User: The target is a YopX protein domain-containing protein: MYGWIITRDVLFEKGDHSEAETEKIGTMGGHNTTFSKEEILKGVAFQMYDDDMNLYYEGKIVGDYDGFEPLDDFGMPNAGCTSIWYNGKQL
The starting antibody Fv is: VH: EVQLQQSGAELVKPGASVKLSCTSSGFTSSTGLFQWVKQRPEEGLEWIGRINEQNRNTKYDPKFQGKATITVDTSSNTAYLQLNSLTSEDTALYYCTRMAFRGIKPYYYWGQGTLVTVSA VL: DIQMTQSPASLSASVGETVTITCRASGNIYNALSWFQQKQGKSPQLLVYSASRLADGVPSRFSGSGSGTQYSLKINSLQPEDFGTYYCQHMYDYPYTFGGGTKLEIK

A model of the two together, with the target as the first chain:
């Protein structure tokens, strides 16, 4: 069980998205997460980038994760993110 | 040019297993999701699951848990779909797909499909 | 799991008419919706992504709209090459469910 949340959508701020993605909570296997939004917001911060190092998203993650979940679940399929970063280091 | 080439048609008996392949070429990134989609005759598309080739993490539609296993060989840029305990319900065309992006714009690439026929 | 209910299942129309196909999601999918066209004997091809954005090479007579749980694909001034089957798919959460499809036939 893991949960992540997008806390900043840089694509929306630049006008590249028509809606903010900041309220989206990711899941594993389509059945999410005993975690509340408030619990996820206290999680570990991540950033997702494209292959030119443009920042697309910031977010938080909690639970039993390997670190790629926000990239696999959301950043790659929705915006073409290619990397995810924790504490200033690419995973 | 980006291409997805799938293995040839399979004629198999009930109860057997089959392993389908999908080889990609022309992609410049090692990070990607291979996906598999089922289409039975005169029916719609069903998403089976996906694999991230970088970390080999998989996700499946619950309907395919235990039926399907998705793997990848990154050295050959090939994804595989193994189907177990075949029945007539598994007779279908199976597509692989992969996404690429130019900026935020997606491009979907689809293989040509592999027909699996399960017949006594 | 989010299910996609697509309607109508089939549609007959003449060249030059305007048609609309709809998809309803069982929960909010936040515009993470794509439309695909599949012509007889061919692999599907992307028409629309992010609910309303046209894929490259897709004629402007196609348009996507909607938000939340309700989404539509509109085809203005149908051409002979537009007949085939159309599918929506969401990629908001697993499983990435397709709609049941709409077969568009010439009247």
């Amino acid at each position: 069980m893991y949960g992540w949340i997008i806390t900043r959508d840089v694509l929306f701020e630049k006008g590249d998205h028509s809606e903010a993605e900041t309220e989206k909570i990711g899941t594993m296997g389509g059945h999410n997460t005993t975690f509340s939004k408030e619990e996820i917001l206290k999680g570990v911060a991540f950033q997702m980038y494209d292959d030119d190092m443009n920042l697309y998203y910031e977010g938080k993650i909690v639970g039993d994760y390997d670190g790629f979940e926000p990239l696999d679940d959301f950043g790659m399929p929705n915006a073409g993110c290619t990397s995810i970063w924790y504490n200033g280091k690419q995973l | 040019e980006v291409q997805l080439q799938q293995s040839g048609a399979e004629l198999v008996k009930p109860g057997a297993s089959v392993k389908l392949s999908c080889t990609s070429s022309g992609f410049t990134s090692s990070t990607g999701l291979f996906q598999w989609v089922k289409q039975r005759p005169e029916e719609g598309l069903e998403w089976i699951g996906r694999i991230n080739e970088q970390n080999r993490n998989t996700k499946y539609d619950p309907k395919f848990q235990g039926k399907a296993t998705i793997t990848v060989d990154t050295s050959s840029n090939t994804a595989y779909l193994q189907l177990n305990s075949l029945t007539s319900e598994d007779t279908a065309l199976y597509y692989c797909t992969r996404m690429a992006f130019r900026g935020i714009k997606p491009y979907y690439y689809w293989g040509q499909g592999t027909l699996v026929t399960v017949s006594a | 799991d989010i299910q996609m209910t697509q309607s109508p299942a089939s549609l007959s129309a003449s060249v030059g008419e305007t048609v609309t196909i709809t998809c309803r999601a069982s929960g909010n999918i936040y515009n993470a919706l794509s439309w695909f066209q599949q012509k007889q004997g061919k692999s599907p091809q992307l028409l629309v992504y992010s609910a309303s954005r046209l894929a490259d090479g897709v004629p402007s007579r196609f348009s996507g709209s909607g938000s939340g749980t309700q989404y539509s694909l509109k085809i203005n001034s149908l051409q002979p090459e537009d007949f085939g089957t159309y599918y929506c798919q969401h990629m908001y959460d697993y499983p990435y469910t397709f709609g049941g499809g709409t077969k568009l036939e010439i009247k």
How does it sit?

Expert: All structures and binding effects here are computed, not measured. Numbering is sequential along each chain; residues labelled VH or VL are the antibody's, and the rest are the target's.

The Fv centres on the largely helical stretch from F68 to G80. VH R50 forms a salt bridge with D73, VH N52 and N55 hydrogen-bond to D72, and VH F101 lies along M76 to G80. VL Y94 and Y96 hydrogen-bond around D73. Each design is compared with the reference, the best so far.

User: What does A to L at position 32 of VL do?

Expert: Predicted binding is stronger. Alanine in this CDR-L1 position makes no lasting contact, whereas leucine reaches F74 and N78, probably burying nonpolar surface. This becomes the reference.

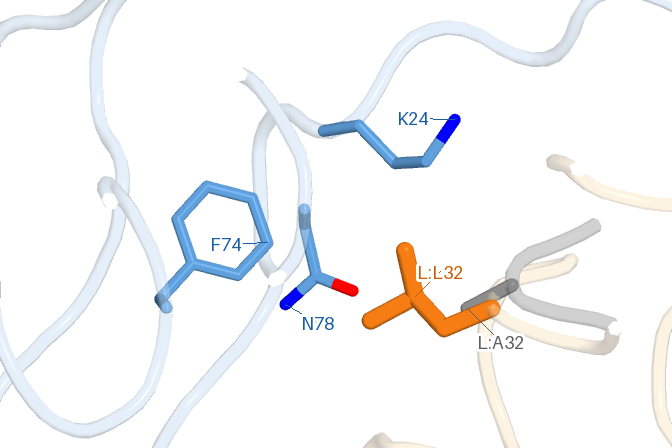
VL A to L at position 32 beside target K24, F74 and N78, with the old side chain gray, the new orange and target residues blue. The close-ups each come from a single predicted structure, whose polar contacts are dashed; a bond that most other predictions lack is treated as absent in the text.

User: How about VH N to K at position 52, F to Y at 101 and G to V at 103, with VL N to H at 31?

Expert: The modelled interface deteriorates sharply, and no reliable pose emerges. In the reference, VH N52 bonds to D72, VL N31 bonds to the A20 backbone, and VH F101 covers P77 to G80. Extra bulk might crowd these sites, but no single substitution can be blamed.

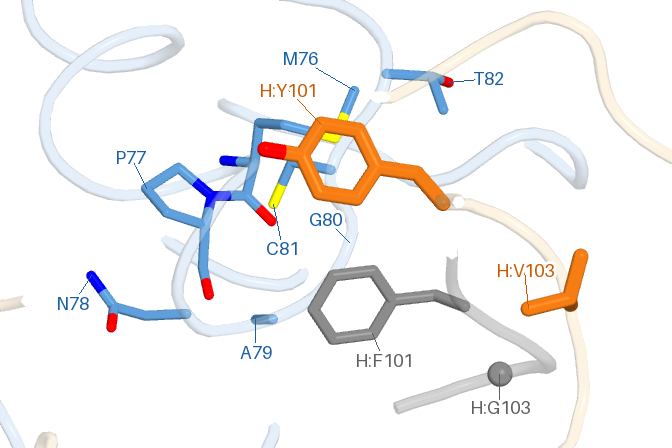
VH F to Y at position 101 and G to V at 103, overlaid on the reference pose near target M76 to T82.

User: And VH R to K at position 50 alone?

Expert: Predicted binding is far weaker, with the placement uncertain. VH R50 in CDR-H2 rests against D72. Lysine keeps the charge, so arginine's reach or flat guanidinium group seems to matter.

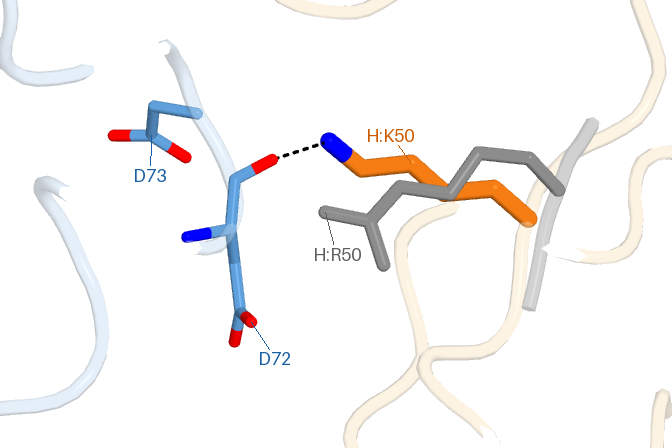
VH R to K at position 50 near target D72 and D73.

User: What about VH N to S at position 55 and I to G at 104, plus VL L to E at 32 and Y to F at 96?

Expert: The modelled interface deteriorates greatly, leaving no dependable pose. VH N55 bonds to D72 in the reference, and VH I104 touches L11 and Y56; both become smaller. Glutamate also puts a charge where VL L32 meets F74, a plausible but unisolated cost.

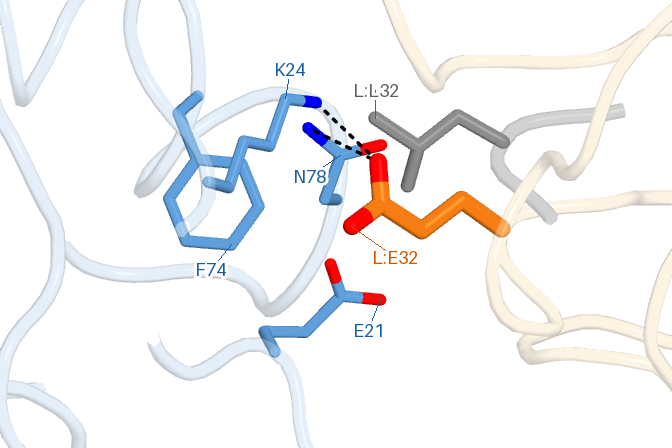
VL L to E at position 32 near target E21, K24, F74 and N78.

User: Take VH T to D at position 31 and N to S at 57, with VL Y to K at 96.

Expert: Predicted binding is much weaker, and the Fv cannot be placed with confidence. VH T31 and VL Y96 only graze the target in the reference, while VH N57 bonds to D72. Serine may fall short of that partner, though the new charges could also contribute.

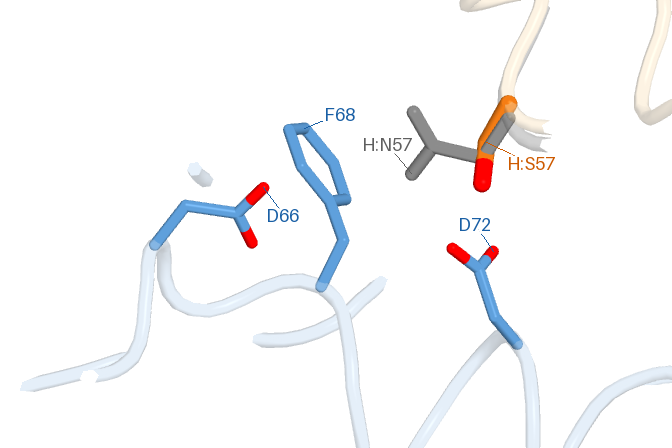
VH N to S at position 57, overlaid on the reference pose near target D66, F68 and D72.

User: What happens with VH N to L at position 55 and F to L at 101, plus VL Y to R at 92?

Expert: A large deterioration of the modelled interface follows, without a trustworthy pose. Leucine can supply neither VH N55's hydrogen bond to D72 nor VH F101's flat ring over P77 to G80. VL Y92's bond to the M28 backbone is also at stake.

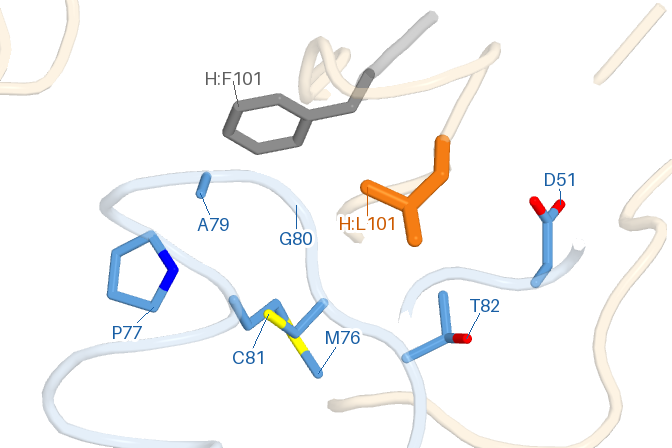
VH F to L at position 101 near target M76, P77, A79 and G80.

User: And VH P to K at position 106, with VL N to G at 31 and M to S at 91?

Expert: The modelled interface improves. VH K106 in CDR-H3 bonds to the P77 backbone, where proline had no steady contact. VL S91 in CDR-L3 bonds to N78 through backbone and side chain, whereas methionine only brushed P77. These bonds, and new ones elsewhere to Y2, S18 and the D73 backbone, may outweigh losses that include VL N31's bond to A20. All three substitutions enter the reference.

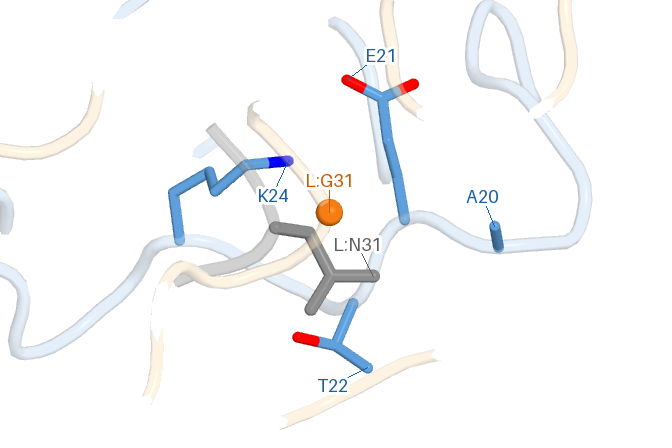
VL N to G at position 31 near target A20, E21, T22 and K24.

User: What of VH T to I at position 31 and F to H at 101, with VL R to K at 53 and Y to G at 96?

Expert: Predicted binding is far weaker. VL G96 gives up tyrosine's bond to the D73 backbone and its contact with P77. VH H101 bonds to the P77 backbone but leaves N78, and VL K53 trades H17 and S18 for the D16 backbone. VH I31 still touches M76. The new bonds apparently cannot offset the lost packing.

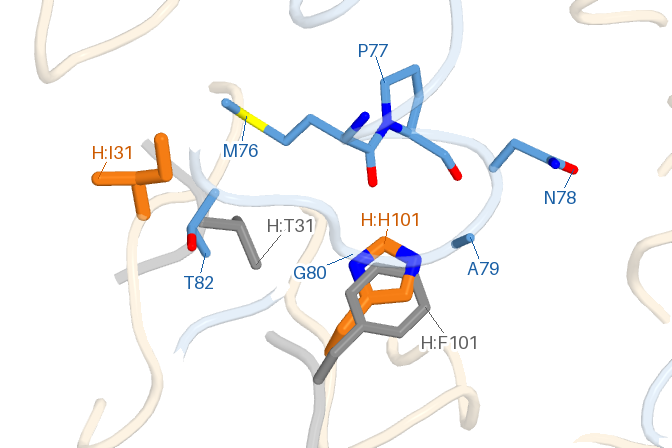
VH F to H at position 101 and T to I at 31 near target M76 to G80 and T82.

User: Does VH I to R at position 104 change anything?

Expert: Predicted binding is essentially unchanged. Isoleucine touches D16; arginine forms a salt bridge with it, lies against L11 and Y56, and bonds to the A79 backbone. VL Y96 loses P77, but the contacts do not clearly explain the lack of gain. The reference stays.

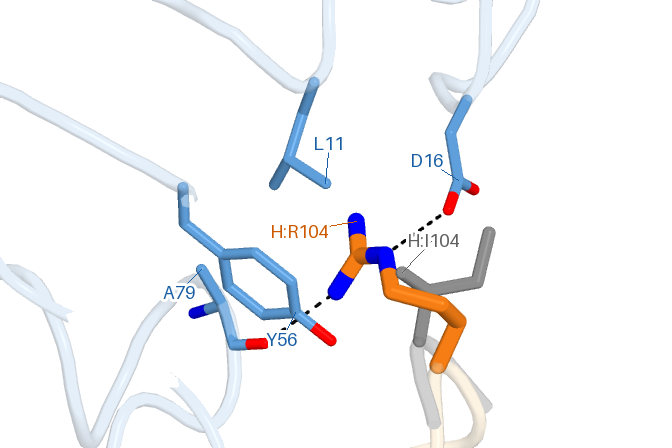
VH I to R at position 104 among target L11, D16, Y56 and A79.

User: Consider VH S to T at position 30, M to F at 99, G to K at 103 and I to Y at 104.

Expert: The modelled interface deteriorates. VH F99 adds M76 to methionine's P77 contact, and VH Y104 moves from D16 to Y56, while VH T30 and K103 find no steady partner. Packing is lost elsewhere, between VH N55 and F68 and between VL Y96 and P77, perhaps reflecting a shifted fit.

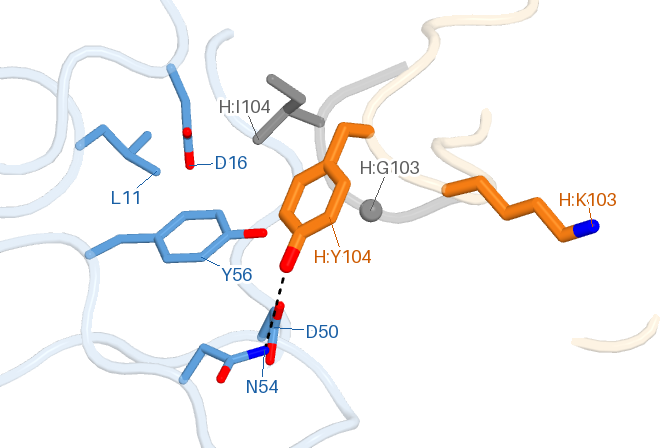
VH I to Y at position 104 and G to K at 103 near target L11, D16 and Y56.

User: How does VH I to G at position 104 fare with VL L to F at 32 and Y to F at 96?

Expert: The modelled interface holds about level, so the reference stands. VL F32 touches K24, F74 and N78 just as leucine does. VL F96 keeps P77 but loses the D73 backbone bond, and VH G104 leaves D16. At VL 96, the ring may therefore matter more than the hydroxyl.

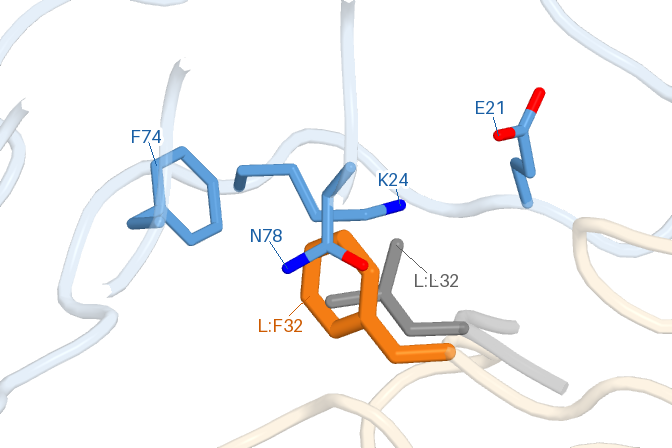
VL L to F at position 32 near target E21, K24, F74 and N78.

User: And VH T to F at position 31 and N to H at 52, with VL R to N at 53?

Expert: Predicted binding is weaker. VH F31 adds T82, while VH H52 adds M76 and bonds to the backbone of D72 instead of its side chain. In CDR-L2, VL N53 bonds to S18 but loses arginine's hold on H17. Giving up that hold and the carboxylate bond may outweigh the added packing.

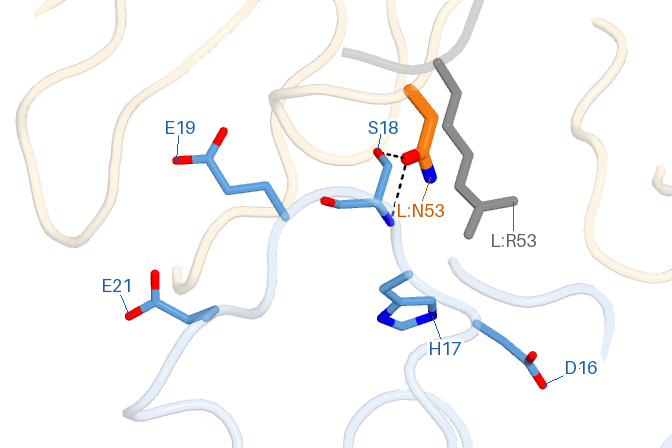
VL R to N at position 53 near target D16 to E19 and E21.

User: What about VH K to W at position 106, with VL S to D at 52, R to E at 53 and Y to H at 92?

Expert: The modelled interface deteriorates severely, and no convincing pose remains. The substitutions replace VH K106's link to P77, VL Y92's contact with T27, and the bonds from VL S52 and R53 to S18 and H17. The new carboxylates could also be repelled by this acidic loop, which includes D16, E19 and E21.

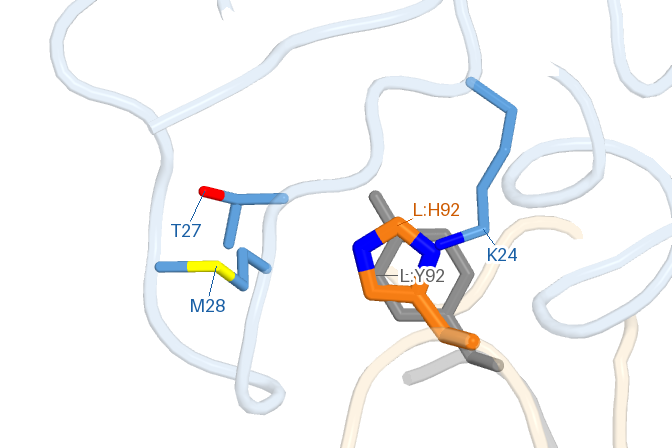
VL Y to H at position 92 near target K24, T27 and M28.

User: Take VH N to R at position 55, M to F at 99 and I to R at 104, with VL Y to F at 92.

Expert: Predicted binding is stronger, making this the reference. VH R55 replaces a hydrogen bond to D72 with a salt bridge and keeps F68. VH F99 adds M76, VH R104 again engages L11, D16, Y56 and A79, and VL F92 retains T27. VL R53 also pairs with D16. Charge matching plausibly helps, but VH R104 alone made little difference, so the credit belongs to the combination.

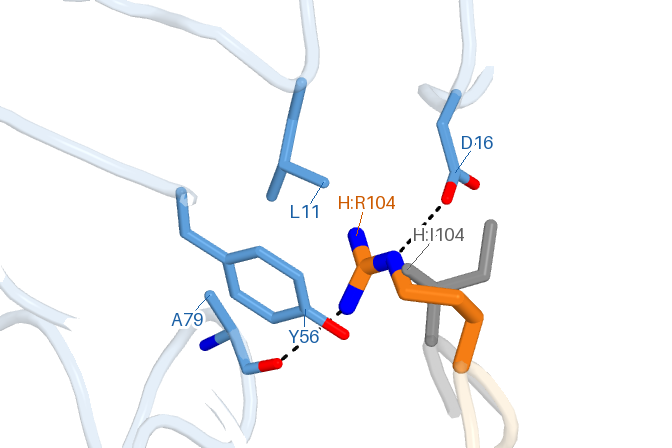
VH I to R at position 104 beside target L11, D16, Y56 and A79.

User: And VH N to S at position 52, F to R at 101 and R to T at 104, with VL Y to R at 94?

Expert: Much weaker binding is predicted, with no settled pose. VH N52 and VL Y94 both bond to D72 in the reference, VH F101 covers P77 to G80, and VH R104 pairs with D16. Replacing them together probably removes too much support.

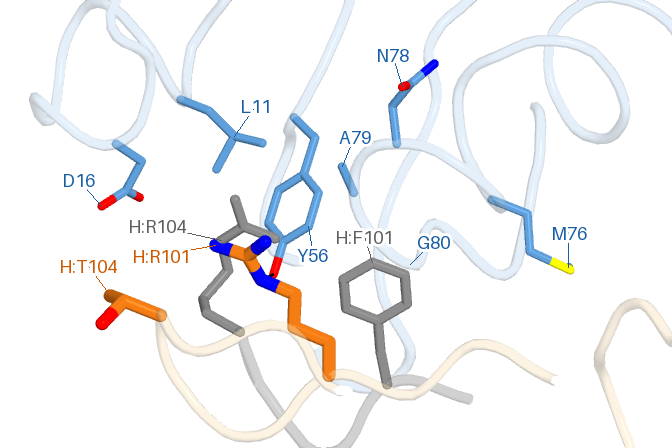
VH F to R at position 101 and R to T at 104 near target D16, Y56, M76 and N78 to G80.

User: Which design is best overall?

Expert: The current reference, whose confidently modelled interface is far better than the starting one: VH: EVQLQQSGAELVKPGASVKLSCTSSGFTSSTGLFQWVKQRPEEGLEWIGRINEQRRNTKYDPKFQGKATITVDTSSNTAYLQLNSLTSEDTALYYCTRFAFRGRKKYYYWGQGTLVTVSA VL: DIQMTQSPASLSASVGETVTITCRASGNIYGLLSWFQQKQGKSPQLLVYSASRLADGVPSRFSGSGSGTQYSLKINSLQPEDFGTYYCQHSFDYPYTFGGGTKLEIK
It carries new residues at VH R55, F99, R104 and K106, and VL G31, L32, S91 and F92.

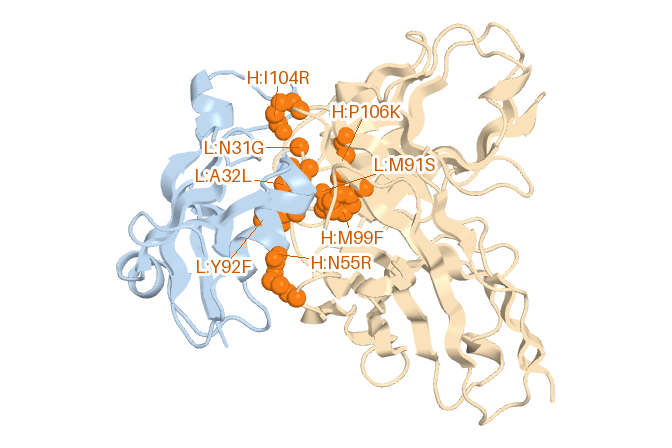
The final complex, with the target pale blue, the Fv pale orange and substituted side chains as orange spheres.

User: What does this target want from a binder?

Expert: The predictions favor arginines and hydrogen-bond donors facing its acids: VH R50, N52, R55 and N57 around D72 and D73, and VL R53 near D16, where VH R104 fits but seems optional. They favor nonpolar cover for F74 to G80, from leucine or phenylalanine at VL 32 and rings at VH 99, VH 101 and VL 96. VH K106 and VL S91 add hydrogen bonds to P77 and N78.

They disfavor lysine at VH 50. Less certainly, since these substitutions came in groups, they argue against replacing VH F101 or N52, removing the ring at VL 96, and placing acids at VL 32, 52 or 53.